Designing a minibinder against DNA-directed RNA polymerase subunit Rpo11

Target sequence: MNRTMNIEIIKSDKNEMELKLDNLTIAEILRVYLNNQGIKFAAWRKEHPDKPIIFRVESSGKTVKKAINEAINLMKKDCDSLLKVLK

Starting binder: SELSLEDFLFLYDALNLKTPEDLKEFAKKYGGSPEEVFAIKAAAFKATRNREIFEDAKKQFRKIVKEAGLKEEEKKLEKLFDKVEKEVEKQ

Structure prediction before any mutation:
Amino acid sequence: MNRTMNIEIIKSDKNEMELKLDNLTIAEILRVYLNNQGIKFAAWRKEHPDKPIIFRVESSGKTVKKAINEAINLMKKDCDSLLKVLK
Amino acid sequence: SELSLEDFLFLYDALNLKTPEDLKEFAKKYGGSPEEVFAIKAAAFKATRNREIFEDAKKQFRKIVKEAGLKEEEKKLEKLFDKVEKEVEKQ
């Protein structure tokens, strides 16, 4: 069973990052949350079904790392709101 | 400012979760619950409006809940499925 997280940072700079991802849902989530926050550029491509997704982020002002952390925190906030519905 | 890999890994593993064995490993690794996994998948559906993601998540989660014998959670989860679907359809 393949359990290891398959996120590989290919490039990392202050305002630029490329990631390899193995899950389309995660790529689409990250794209949506980043673009809703007004990121300069966030998109992914999957050239072959057998190969990882390449996700590219470019930022201005804030760093890419900060932008990704903010996107993750917003998703966690949305998840917490849904958890309240279950309780 | 450091990238928060722990939070990213938590979300990543929840979204990749497909089997009851995955649920056991998720709980061991993060202390996470089936409800958290479903909430993460439902948030993904709301954010992406990708019905394939949601239908797959519902199918897999119903299987996990039944195999784990979580009948009361099953009822709560079906109500949440309906609420999330209605919210997305209104948008």

Nothing here has been measured: every structure and outcome is a computed prediction.

What happens in round 1, when A39V enlarges a side chain in the binder's third helix? Predicted binding is much stronger. Alanine reaches only the target's L83, whereas valine also touches its C79, L82 and L86, probably filling space against this hydrophobic helix face. The variant becomes the parent sequence, the best design so far and the basis for comparison.

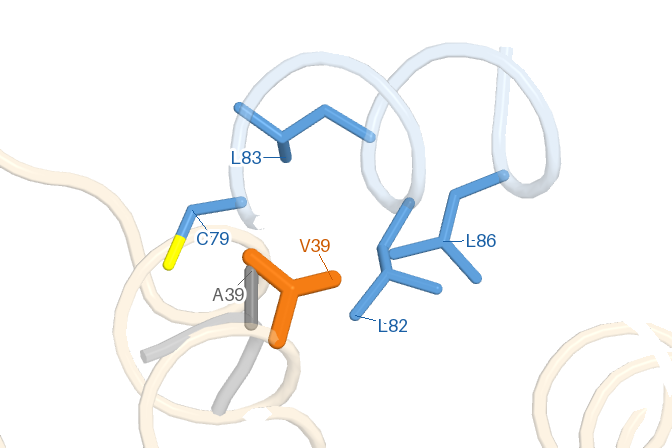
A39V, with the old side chain in gray, the new one in orange and target residues C79, L82, L83 and L86 in blue. Only one of the repeated predictions is pictured each time, with dashes for its possible hydrogen bonds; the text counts only contacts that most of the models share.

How does E2N, in the binder's opening loop, fare in round 2? It is predicted to be neutral and is not kept. Glutamate's backbone hydrogen bond to the target's N69 fades to a marginal contact with asparagine, apparently at little cost.

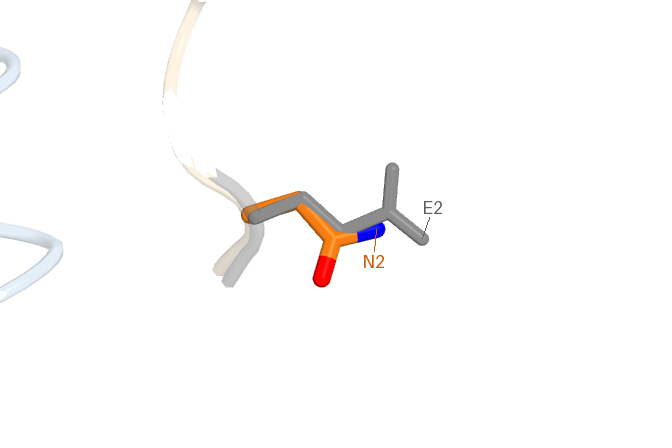
E2N, with no target residue near enough to draw.

Round 3 pairs S4N in that loop with Y12N in the first helix; what follows? The pair is predicted to improve binding, and both enter the parent sequence. Position 4 keeps its backbone hydrogen bond to the target's N69. Like tyrosine, N12 touches the target's M5 and I26 and hydrogen-bonds to its D22, while the binder's N16 takes over packing against target N23. A compact polar residue may suit this partly polar edge, but neither substitution can be credited alone.

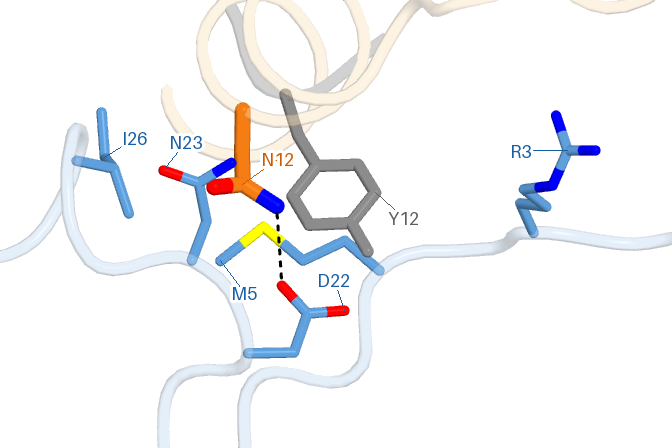
Y12N beside target residues M5, D22, N23 and I26.

What of round 4, which combines E2D with L15F in the first helix? This is expected to be a much weaker binder, so the parent sequence stands. D2 adds a salt bridge to the target's K65. F15 retains leucine's contacts with target T25 and I26, reaches I29 and forms a backbone hydrogen bond to N23. However, the binder's F8 loses target I26 and its L9 loses target I7, suggesting that the ring disturbs neighboring packing.

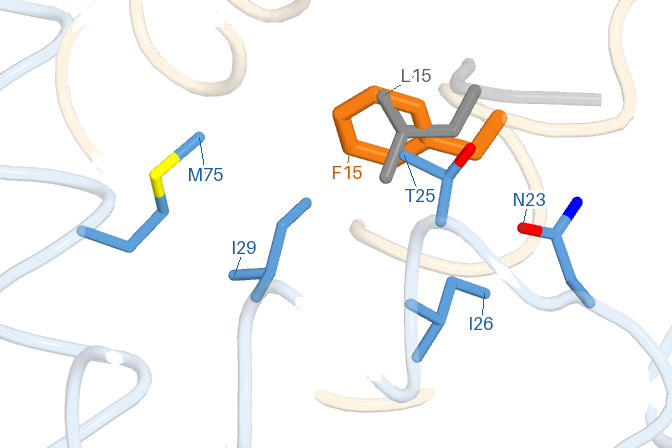
L15F among target residues N23, T25, I26 and I29.

Where do T19S and A44Y lead in round 5? Predicted binding is far weaker, and both are dropped. Loop position 19 has no steady target contact either way. In the third helix, tyrosine extends alanine's contact with the target's I29 to T25 and E28, while the binder's F38 and V39 lose target L86. The ring may prop the helix away, though its effect is not isolated.

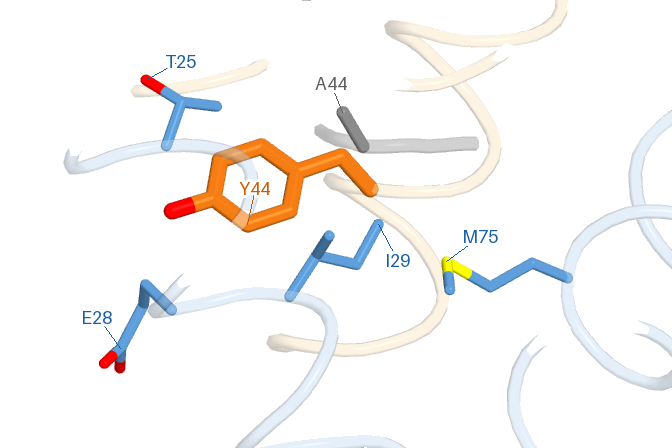
A44Y facing target residues T25, E28 and I29.

What if round 6 restores two starting residues with N4S and V39A? The pair is predicted to be strongly deleterious and is discarded. Position 4 still bonds to the target's N69, but A39 gives up target C79, L82 and L86, keeping only L83. Since this mirrors round 1, losing valine is the likely cause.

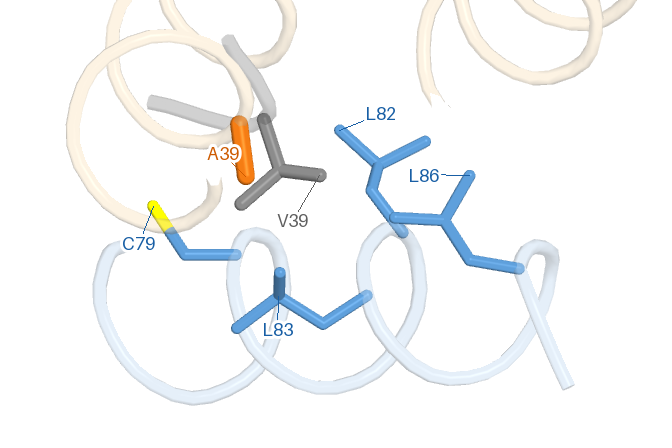
V39A opposite target residues C79, L82, L83 and L86.

What does E2D do by itself in round 7? Predicted binding is essentially unchanged, as is the parent sequence. Aspartate keeps the backbone bond to the target's N69 and adds the salt bridge to its K65, perhaps too exposed to water to matter. This points to L15F as the trouble in round 4.

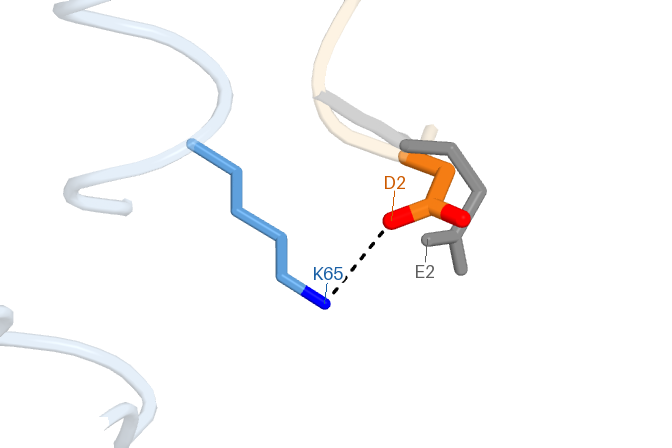
E2D near the target's K65.

How does A42L, in the third helix, turn out in round 8? It is predicted to impair binding severely and is set aside. Both alanine and leucine only graze the target's L82, so the local contacts do not explain this. The binder's F38 loses target L86, hinting that the added bulk disturbs nearby packing.

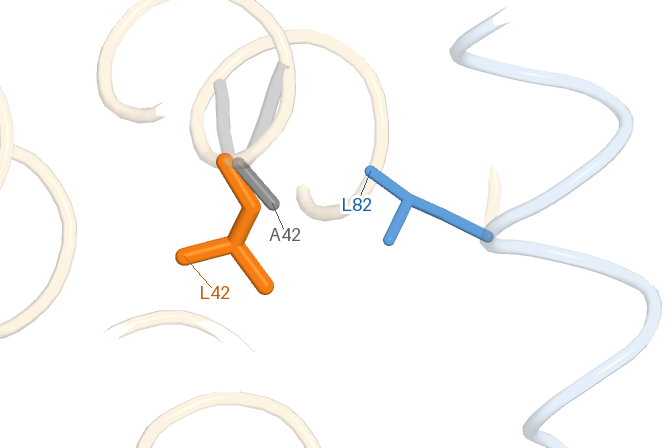
A42L next to the target's L82.

Round 9 puts a charge in the same helix with F38E; to what effect? The variant is expected to be a far weaker binder and goes no further. Phenylalanine rests against the target's L86, whereas glutamate finds no steady partner. The binder's V39 also loses that leucine, which seems to need nonpolar cover.

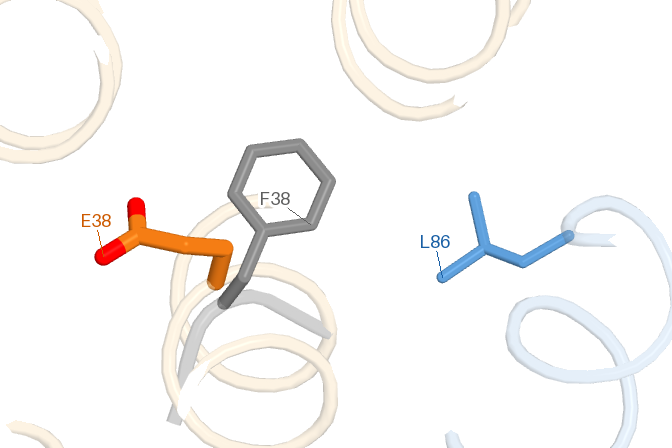
F38E beside the target's L86.

And what about F8E, in the first helix, in round 10? Predicted binding is much weaker, so F8 stays. The ring sits among the target's I7, I26, L30 and I72; glutamate retains only I7, and the binder shifts position. Burying a charge in this hydrophobic pocket is probably too costly.

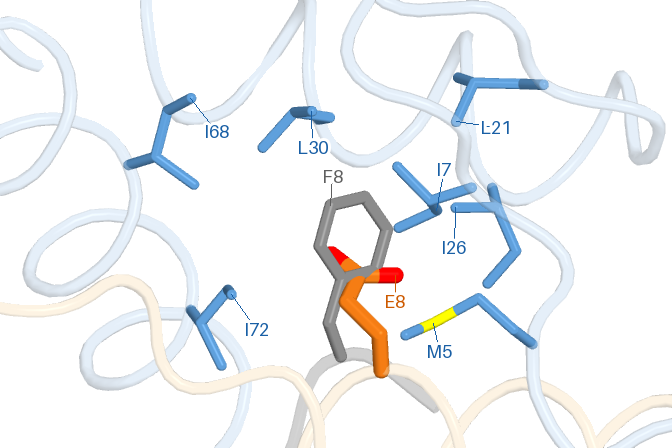
F8E amid target residues including I7, I26, L30 and I72.

What comes of L3K with I40L in round 11? Together they are predicted to be highly deleterious, and neither is retained. In the parent sequence, loop residue L3 lies against the target's K65 and I68, and I40 in the third helix meets its C79. The variant cannot be placed reliably, so its contacts are unknown. Lysine could be unwelcome beside the target's K65, but either substitution might be responsible.

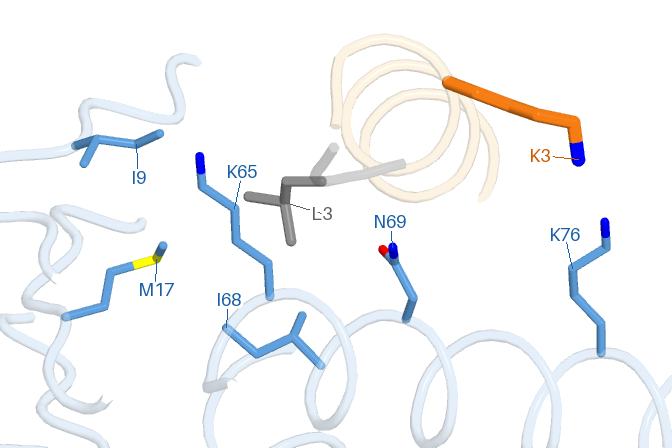
L3K, with the variant overlaid on the earlier design's pose, near target residues including I9, M17, K65 and I68.

How do L3Q and K46R compare with the parent sequence in round 12? They are predicted to impair binding greatly and are left behind. Arginine preserves lysine's salt bridge from the third helix to the target's D78. Glutamine abandons target K65 and I68 and merely brushes K76, while the binder's E2 and N4 lose their backbone bonds to target N69. Leucine may anchor this loop, although neither test of position 3 changes it alone.

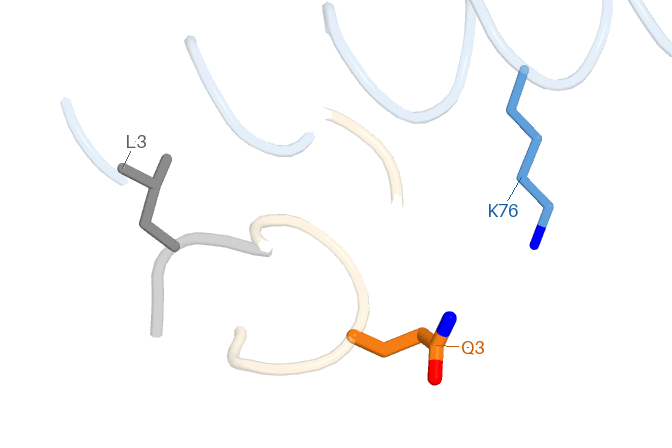
L3Q near the target's K76, with the old binder overlaid on the new pose.

Round 13 brings N12M together with L80F in the fifth helix; what results? Predicted binding falls sharply, and the parent sequence remains. Methionine touches the target's I7 and I26 but cannot reproduce the hydrogen bond to its D22 that asparagine and tyrosine both make. F80 meets target L86, which leucine only skims, while the binder's F38 loses it. Either the missing bond or competition between the rings could contribute.

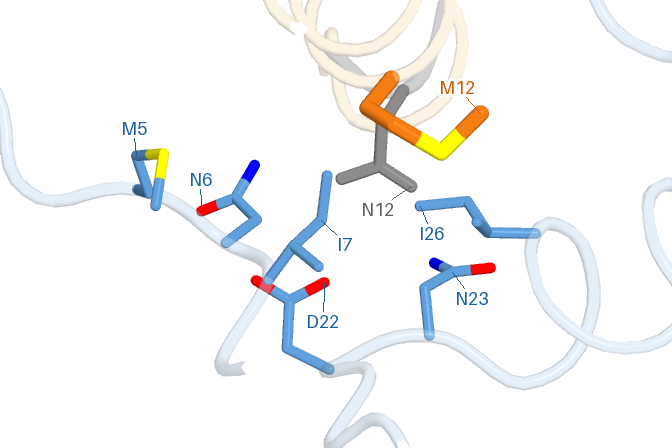
N12M among target residues including M5, I7, D22 and I26.

What do the tryptophans of F8W and Q91W bring in round 14? Their combined effect is predicted to be neutral, and they are not adopted. W8 keeps phenylalanine's partners and adds the target's L21, so the pocket appears to accept a larger ring. At the binder's tail, W91 lies on target D78 and L82, where glutamine makes little contact, but the salt bridge from the binder's K46 to that aspartate disappears.

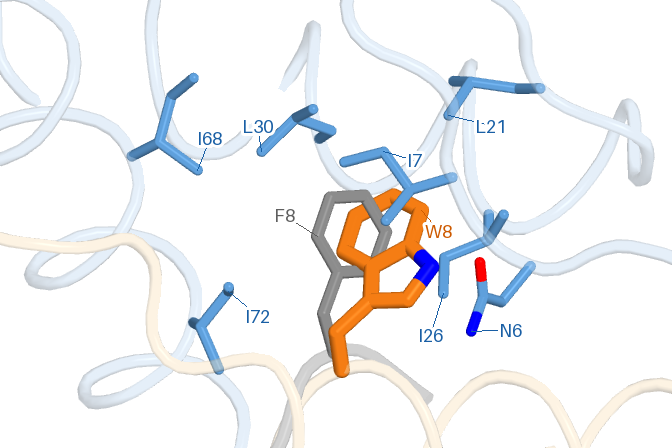
F8W surrounded by target residues including I7, L21, I26, L30 and I72.

What happens with D22Q and A43M in round 15? The pair is predicted to be beneficial, and both join the parent sequence. The binder's position 22, in its second helix, has no steady target contact before or after. In the third helix, A43 touches the target's M75, whereas M43 spans its I29, Y33 and C79. A flexible nonpolar chain bridging target helices is a plausible explanation, though D22Q may contribute indirectly.

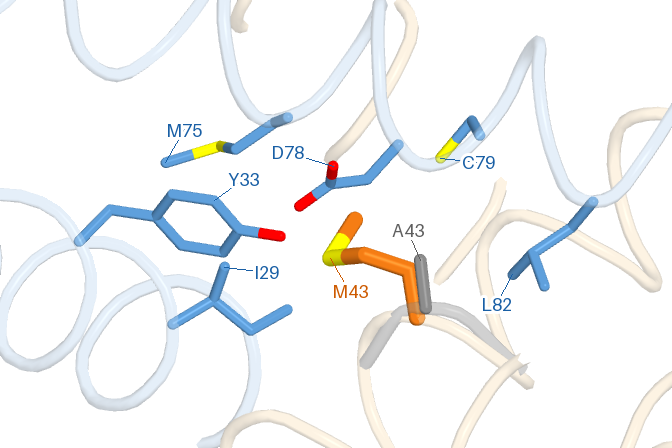
A43M with target residues including I29, Y33, M75 and C79.

How does round 16 go, with E35Q in the third helix and I53Q in the fourth? Predicted binding is weaker, and neither is carried forward. Position 35 stays against the target's L86, and Q53 hydrogen-bonds to its T25, which isoleucine scarcely reaches. Meanwhile, the binder's L15 loses target I29 and its F38 loses target L86. Lost packing may outweigh the new bond.

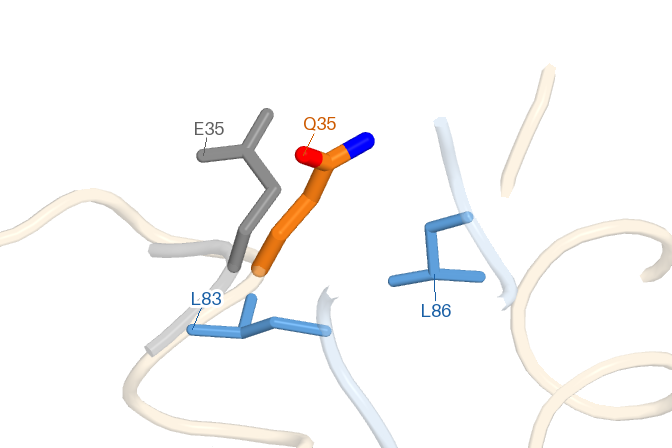
E35Q near target residues L83 and L86.

Round 17 tries F8L with Q91I; where does that leave the design? It is expected to bind about as well as the parent sequence, which stays. L8 holds the target's I7, I26 and I72 but releases L21 and L30, while I91 adds target L82 to glutamine's contact with D78. Unless the tail is compensating, the pocket seems to need hydrophobicity more than an aromatic ring.

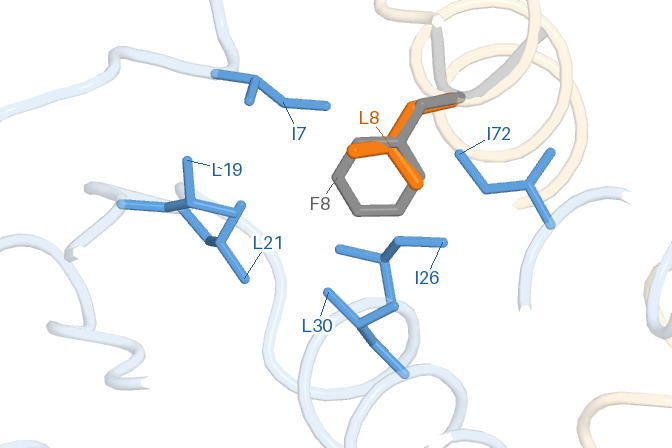
F8L among target residues including I7, L21, I26, L30 and I72.

What do S1Q and E2H change in round 18? They are predicted to be neutral and are not taken up. Serine grazes the target's K65, glutamine rests on its K66, and H2 preserves the backbone bond to its N69. Because that bond uses the main chain, the side chain probably matters little.

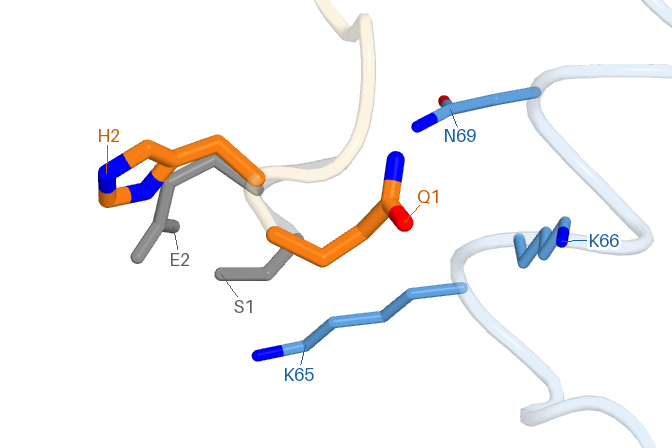
S1Q and E2H beside target residues K65, K66 and N69.

The best design overall comes from round 15 and carries S4N, Y12N, D22Q, A39V and A43M. It is expected to be a much stronger binder than the starting design, and its interface is modelled with confidence.

Final binder: SELNLEDFLFLNDALNLKTPEQLKEFAKKYGGSPEEVFVIKAMAFKATRNREIFEDAKKQFRKIVKEAGLKEEEKKLEKLFDKVEKEVEKQ

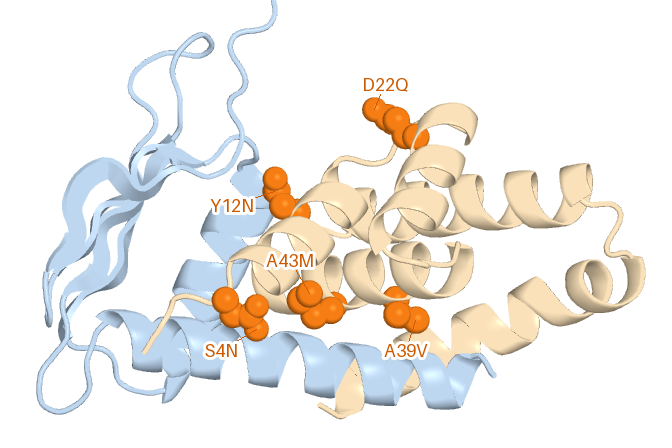
The final complex, with the target in pale blue, the binder in pale orange and side chains that differ from the start as orange spheres.

So what does this target want? The predictions favor well-fitted hydrophobic side chains: valine at binder position 39 against the target's C79, L82 and L83, phenylalanine at 38 over its L86, and a sizable nonpolar residue at 8 in the pocket around its I7, I26 and I72. With less certainty, since the evidence comes from paired substitutions, they favor leucine at binder position 3, methionine at 43 reaching the target's I29, Y33 and C79, and a residue at 12 that can hydrogen-bond to the target's D22.

The predictions argue against glutamate at binder positions 8 and 38, and against extra bulk at 42 and probably at 15 and 44. Positions 1, 2 and 91 appear tolerant. A new salt bridge or a wider spread of contacts does not by itself improve predicted binding; the gains come when the main hydrophobic contacts stay seated.